# Reading mutations in a minibinder for a DUF305 protein

The target, a DUF305 domain-containing protein from Pseudomonadota: MRSIRSTFICACLLPFFTVGAQAHDHAALPVTHGTPEAAFMQDNQVAMDKMMAGMAIKPAGNIDEDFLAMMASHHQGAIDMAMAELRYGTHPQLRRIAQEIIVTQQQEITAMYQALGKPLPPSQPAPDQITPVSQPVP

The starting design, a 64-residue minibinder: SPEEEKALREFLEAFADLKRAAASGDGKKFLEALINAIEKYKGLSPEDKKPGAYMIFFLLWDVL

A model of the two together, with the target as the first chain:
Amino acid sequence: MRSIRSTFICACLLPFFTVGAQAHDHAALPVTHGTPEAAFMQDNQVAMDKMMAGMAIKPAGNIDEDFLAMMASHHQGAIDMAMAELRYGTHPQLRRIAQEIIVTQQQEITAMYQALGKPLPPSQPAPDQITPVSQPVP
Amino acid sequence: SPEEEKALREFLEAFADLKRAAASGDGKKFLEALINAIEKYKGLSPEDKKPGAYMIFFLLWDVL
């Protein structure tokens, strides 16, 4: 194995799965307000909007600085989506993966700032911390 | 609309360039393509921005 990059599979397919395809007798309504699924999707949308806004940098003439600015925003987006899984998800394996994403992505953000000799930014407070809405331990 | 279709076409071309740059292993080409893809993303309609943001996010996830 010569490079970590040679092990990735570039398949940008979002499986358009028929999860709940058996719901075809139900109108294809959009996710509505007030459901855990609606809240999860809204948290994801907020995460994506924030990530894209932060990635829209003006190049500063320093490739390493530009990389940090863009990748820190990307990593924060992954953290925010993982927090949404911890907030609304119930599957223990997926929740464990979400926790690992948060830790790993935060460590990379920290490492990038340290590599450029920059002070660590304060943690950006999420609207809510990790507080399960209705999450009995499976 | 024709304006929305043009913006989408431009974004899809920039995204294809980004995929090629990521596969090349050239970090400078990758960053330049990413900046351009973000610029084309800003021109998308609100409806097209949703899938566009996920495309950028998942590509970066696979690369990093």
């Amino acid at each position: 194995m010569r490079s970590i990059r040679s092990t990735f599979i570039c398949a940008c397919l979002l499986p358009f799965f028929t999860v709940g395809a058996q719901a075809h007798d139900h109108a294809a309504l959009p996710v509505t307000h007030g459901t855990p699924e609606a809240a999860f999707m809204q948290d994801n949308q907020v995460a994506m909007d924030k990530m894209m806004a932060g990635m829209a940098i003006k190049p500063a003439g320093n490739i390493d600085e530009d990389f940090l600015a863009m990748m820190a925003s990307h990593h924060q987006g992954a953290i925010d989506m993982a927090m949404a899984e911890l907030r609304y998800g119930t599957h223990p394996q997926l929740r464990r993966i979400a926790q690992e994403i948060i830790v790993t992505q935060q460590q990379e953000i920290t490492a990038m700032y340290q590599a450029l000799g920059k002070p660590l930014p304060p943690s950006q407070p999420a609207p809510d911390q990790i507080t399960p809405v209705s999450q009995p331990v499976p | 609309s024709p304006e929305e279709e043009k913006a989408l076409r431009e974004f899809l071309e920039a995204f294809a360039d980004l995929k090629r740059a990521a596969a090349s292993g050239d970090g400078k080409k990758f960053l330049e393509a990413l900046i351009n893809a973000i610029e084309k993303y800003k021109g998308l309609s609100p409806e097209d921005k949703k899938p566009g943001a996920y495309m950028i996010f998942f590509l970066l996830w696979d690369v990093l």

The site is mostly helical and rich in methionine. In the starting design, binder helix 2 lies against target M52, M55, A56, I63 and M70, while helix 3 covers an overlapping patch that includes target M48, M51, M71, H74, A78 and M81.

All structures and outcomes here are computed, and none is measured. Each step makes one mutation in the current lead, the best design up to that point.

## Step 1: I38->V

What happens when I38 in binder helix 2 is shortened to valine?

Result: I38->V is predicted to be very helpful, and it gives the new lead. Valine keeps the contacts with target M55 and A56 and adds M52. Binder I56 also reaches target M55, while binder A53 leaves target M48. The smaller side chain may let the helices settle closer to the methionines.

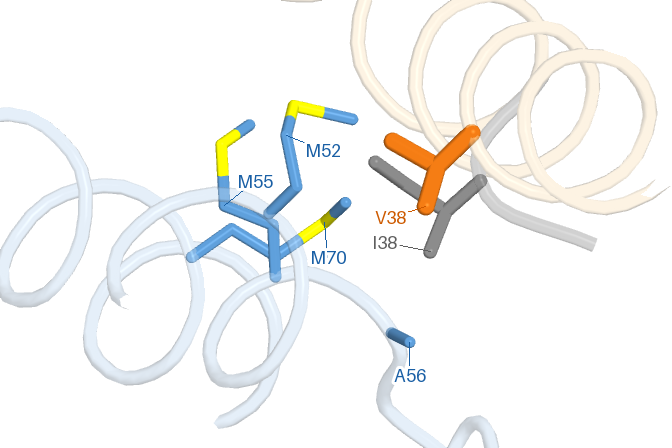
I38->V, with the old side chain in gray, the new one in orange, and target M52, M55, A56 and M70 in blue. Only one of the repeated predictions is pictured each time, with dashes for its possible hydrogen bonds; only those that persist from model to model count as bonds in the text.

## Step 2: F58->M

How does methionine compare with F58 in binder helix 3?

Result: F58->M is predicted to be very harmful, so the current lead stands. Neither side chain touches the target steadily, but binder I56 loses target M55, suggesting an indirect effect.

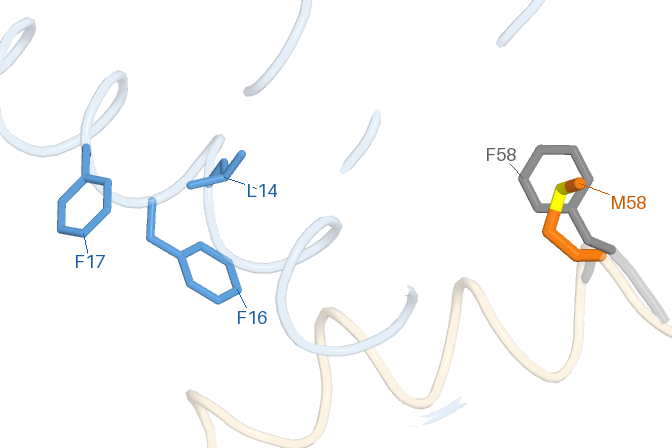
F58->M, shown with target L14, F16 and F17.

## Step 3: F58->A

What follows from trimming the same residue to alanine?

Result: This mutation is also predicted to be very harmful and is dropped. Alanine only grazes target I9 and L13. Binder I56 again loses target M55, and binder W61 loses a backbone hydrogen bond with target H74, so helix 3 may sit less snugly.

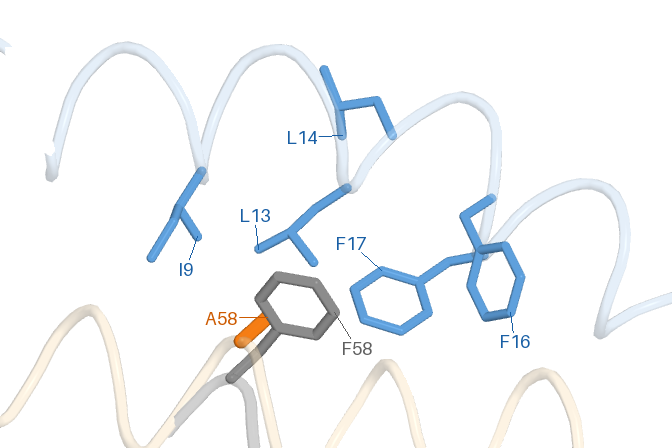
F58->A, shown with target I9, L13, L14, F16 and F17.

## Step 4: F58->T

How does a small, polar threonine fare at binder position 58?

Result: F58->T is predicted to be strongly harmful, and phenylalanine stays. Threonine makes no lasting target contact. Elsewhere, binder L31 and I56 part from target D66 and M55 respectively, and binder F57 loses its backbone hydrogen bond with target H74. The cost again seems to arise at other residues.

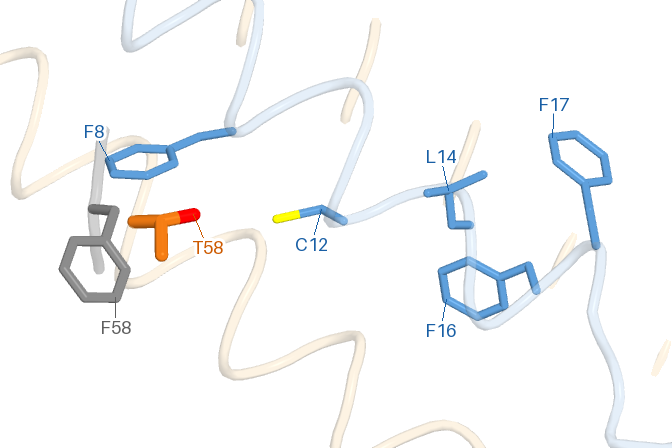
F58->T, shown with target F8, C12, L14, F16 and F17.

## Step 5: L31->D

What does aspartate do in place of L31 in binder helix 2?

Result: The current lead holds, as L31->D is predicted to be very harmful. Leucine rests against target I63 and D66. Aspartate loses I63 and brings its negative charge close to that of D66, probably trading a hydrophobic contact for repulsion.

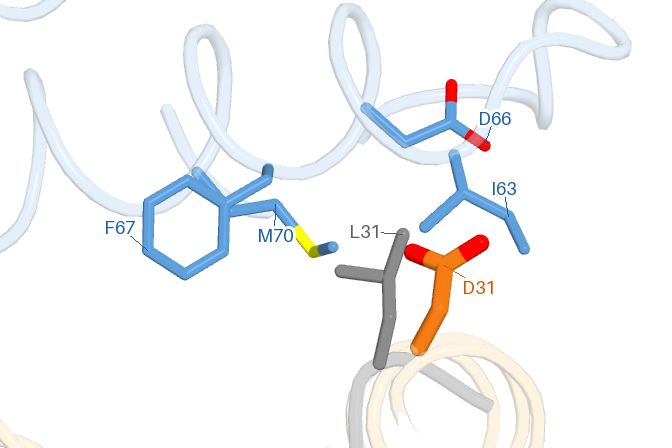
L31->D, shown with target I63, D66, F67 and M70.

## Step 6: I35->W

What if I35 in binder helix 2 grows into tryptophan?

Result: I35->W is predicted to be harmful and is not kept. Both residues meet target P59 and M70, but binder K28, L31 and L34 lose target I63, D66 and M55 respectively. The large ring may prop this stretch of helix away from the target.

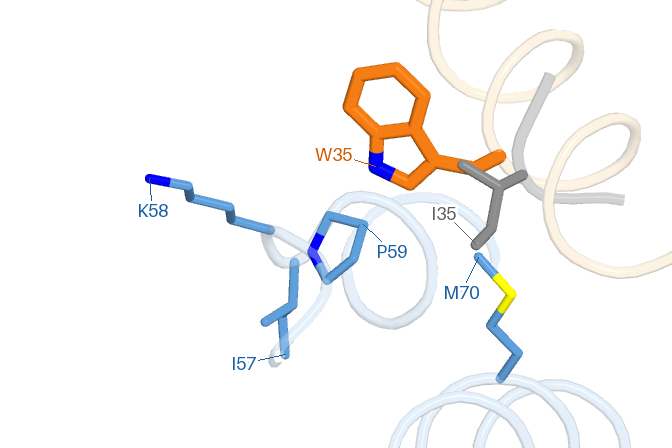
I35->W, shown with target I57, K58, P59 and M70.

## Step 7: L60->G

What comes of replacing L60 in binder helix 3 with glycine?

Result: Predicted to be very harmful, L60->G is set aside. Leucine nestles among target M55, M71 and H74, whereas glycine only brushes the last two. Binder W61 also loses target Q105. Removing the side chain likely leaves a gap, and glycine may loosen the helix too.

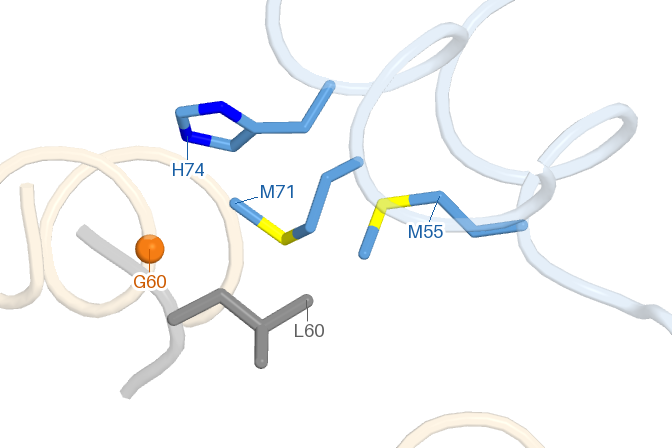
L60->G, shown with target M55, M71 and H74.

## Step 8: K42->Q

How does the design respond when K42 in binder helix 2 becomes glutamine?

Result: K42->Q is predicted to be helpful, and it joins V38 in the current lead. Lysine skims target A56, and glutamine lightly touches both A56 and M52. A neutral side chain may suit the edge of this hydrophobic patch better, though such faint contacts explain little.

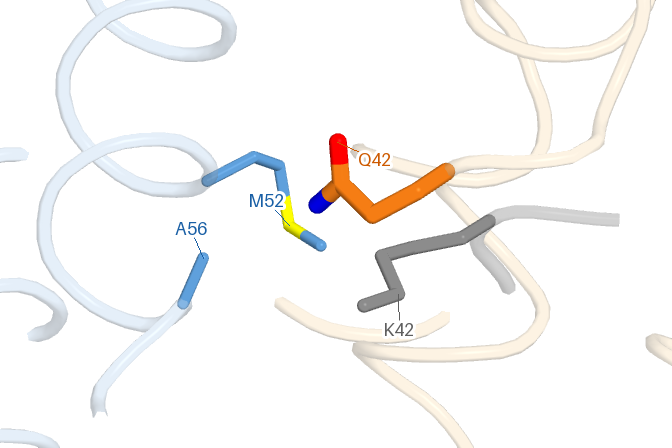
K42->Q, shown with target M52 and A56.

## Step 9: L60->P

What is the effect of proline at binder position 60?

Result: L60->P is predicted to be severely harmful and is discarded. The variant cannot be placed on the target with confidence, so its contacts are unknown. Like glycine, proline is a poor helix former and lacks leucine's reach toward target M55, M71 and H74, which may explain both outcomes.

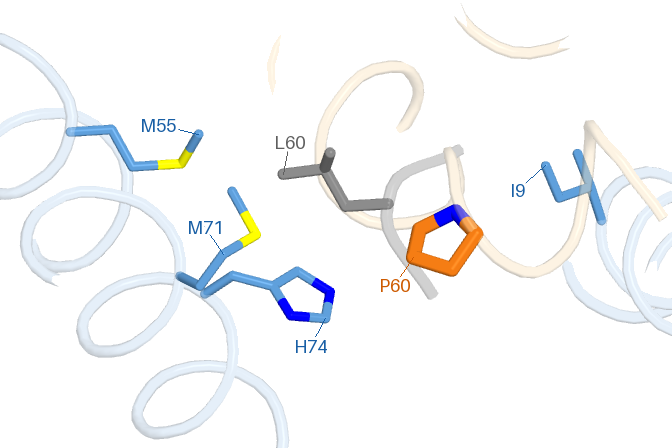
L60->P laid onto the earlier design's pose, with target I9, M55, M71 and H74.

## Step 10: L64->W

What happens when L64, the binder's last residue, just beyond helix 3, becomes tryptophan?

Result: The swap is predicted to be harmful, leaving the current lead unchanged. Tryptophan keeps leucine's contact with target M71, and both it and binder L31 gain target F67, but a backbone hydrogen bond with target R5 disappears. The added hydrophobic contact apparently does not make up for the bulk or the lost bond.

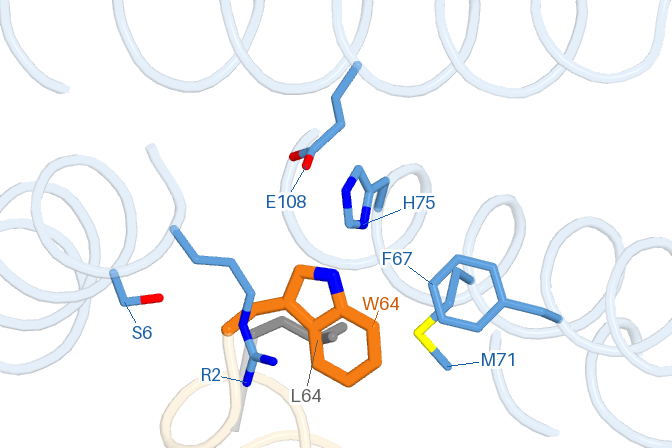
L64->W, with the old binder laid onto the new pose and target F67, M71, H75 and E108 among the residues drawn.

## Step 11: V38->F

How does phenylalanine compare with valine at position 38 of binder helix 2?

Result: V38->F is predicted to be very harmful, so valine remains. Valine fits against target M52, M55 and A56, while the variant has no reliable placement. Since valine also outdoes isoleucine, space here is probably tight.

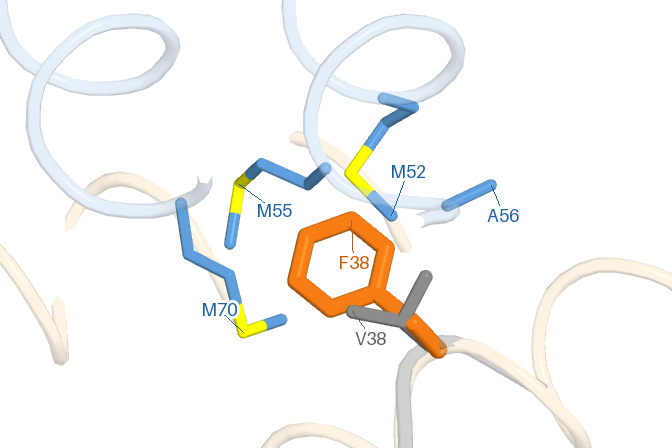
V38->F laid onto the earlier design's pose, with target M52, M55, A56 and M70.

## Step 12: K50->D

What does reversing the charge of K50 in binder helix 3 do?

Result: K50->D is predicted to be strongly harmful and is left out. Lysine lies along target Q45, which aspartate scarcely reaches. The binder shifts, and its F58 and W61 lose target L13 and Q105 respectively. Either the shorter reach or the negative charge could be responsible.

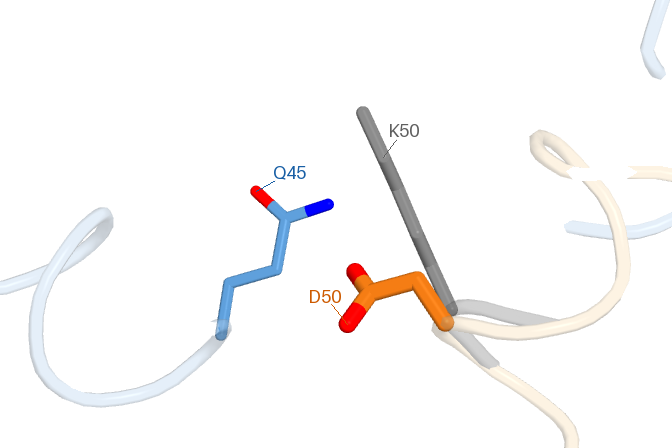
K50->D and target Q45, with the old binder laid onto the new pose.

## Step 13: K50->W

And if binder K50 becomes a large, uncharged tryptophan?

Result: Tryptophan too is predicted to be very harmful, and K50 stays. The contact with target Q45 survives, so the contacts do not explain the loss. Both replacements remove a flexible, positively charged side chain, which may be what matters.

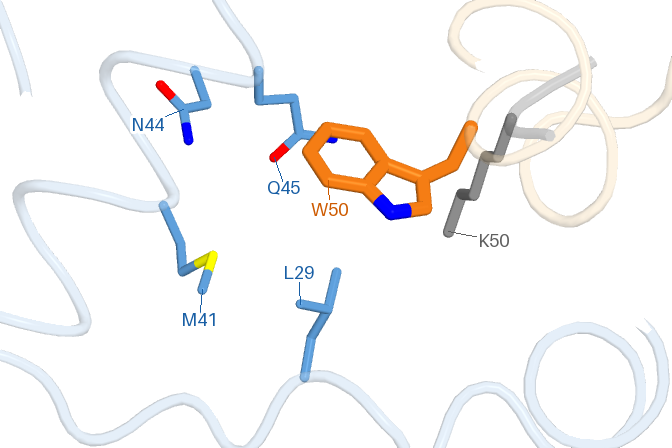
K50->W, shown with target L29, M41, N44 and Q45.

## Step 14: D62->E

What changes when D62 in binder helix 3 is lengthened to glutamate?

Result: D62->E is predicted to be harmless but brings no clear gain, so it is not adopted. A hydrogen bond to target S6 gives way to contact with target I9, and binder F58 loses target L13. These changes may cancel out or simply count for little.

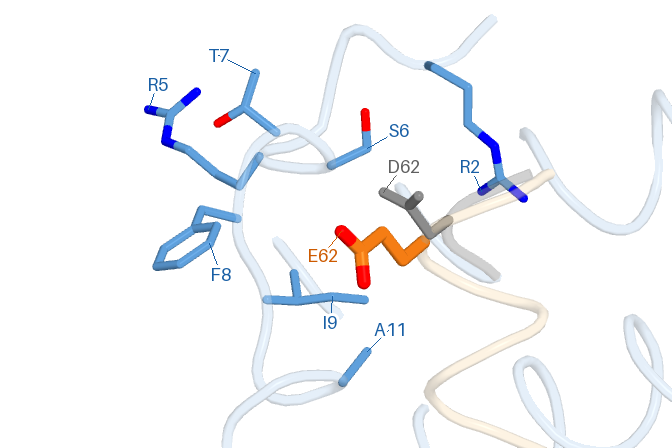
D62->E, shown with target residues including R5, S6 and I9.

## Step 15: A22->Q

How does glutamine fare in place of A22 in binder helix 1?

Result: A22->Q is predicted to be harmful, and alanine is retained. Neither residue has a persistent contact with the target, so the interface offers no explanation. An effect on the binder's own fold is possible.

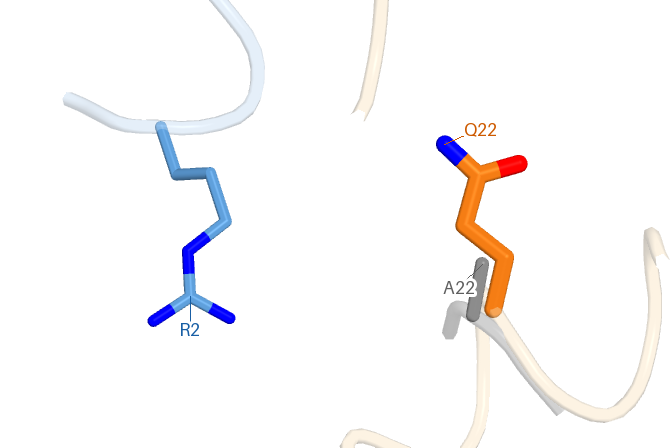
A22->Q, shown with target R2.

## Step 16: L64->Q

What if the binder ends in glutamine instead of L64?

Result: Predicted to be helpful, L64->Q enters the current lead alongside V38 and Q42. Leucine's contact with target M71 and backbone hydrogen bond with target R5 are replaced by a hydrogen bond to target H75. Tryptophan also gives up R5 and fares worse, so the new polar pairing plausibly makes the difference.

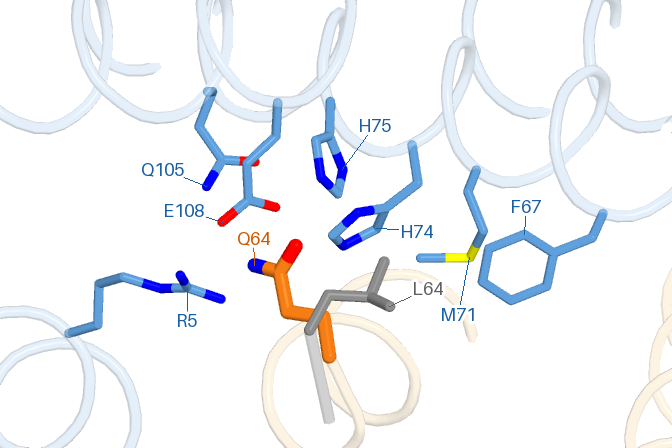
L64->Q, shown with target residues including R5, M71, H74 and H75.

## Step 17: F58->R

What does a long, positive arginine do in place of F58 in binder helix 3?

Result: F58->R is predicted to be harmless, about level with the current lead, which stays. Phenylalanine only grazes target L13, and arginine finds no steady partner. An aromatic ring thus seems dispensable in this design. The contacts at 58 do not show why arginine differs from methionine, alanine and threonine, and those steps use a lead without Q42 and Q64.

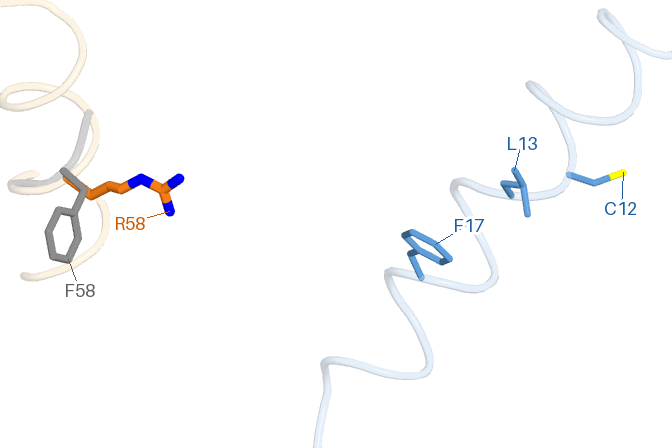
F58->R, shown with target C12, L13 and F17.

## The final design

The best design overall carries I38->V, K42->Q and L64->Q: SPEEEKALREFLEAFADLKRAAASGDGKKFLEALINAVEKYQGLSPEDKKPGAYMIFFLLWDVQ

It is predicted to be far better than the start, and its interface is modelled with confidence.

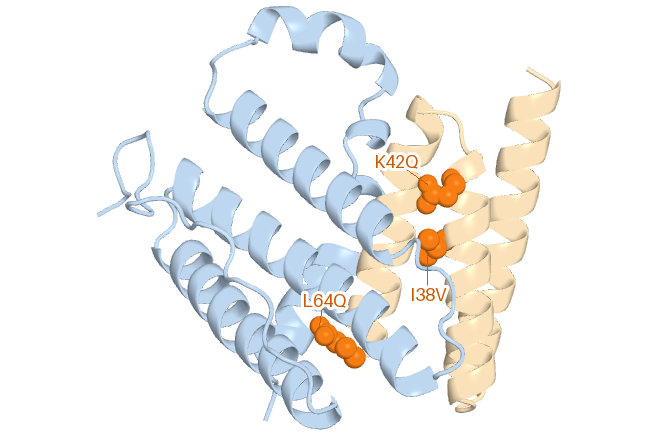
The final complex, with the target in pale blue, the binder in pale orange and the side chains that differ from the start as orange spheres.

## What this target wants from a binder

The predictions favor well-fitted hydrophobic side chains over the target's methionines. On binder helix 2, that means a compact valine at 38 against target M52, M55, A56 and M70, leucine at 31 beside target I63, and isoleucine at 35 against target P59 and M70. On helix 3, it means leucine at 60 among target M55, M71 and H74. Binder F57 and W61 add broad aromatic contact and backbone hydrogen bonds with target H74, and binder K28, L34, Y41, A53, Y54 and I56 fill out the face, although no step tests these positions.

Around the edge, the predictions favor polar side chains: neutral glutamine at binder position 42, lysine at 50 beside target Q45, and glutamine at 64 to hydrogen-bond with target H75.

They disfavor bulky rings at binder positions 35, 38, 50 and 64, aspartate at 31 or 50, and glycine or proline at 60. Positions with little target contact also need care: glutamine at 22 and methionine, alanine or threonine at 58 all carry a predicted cost.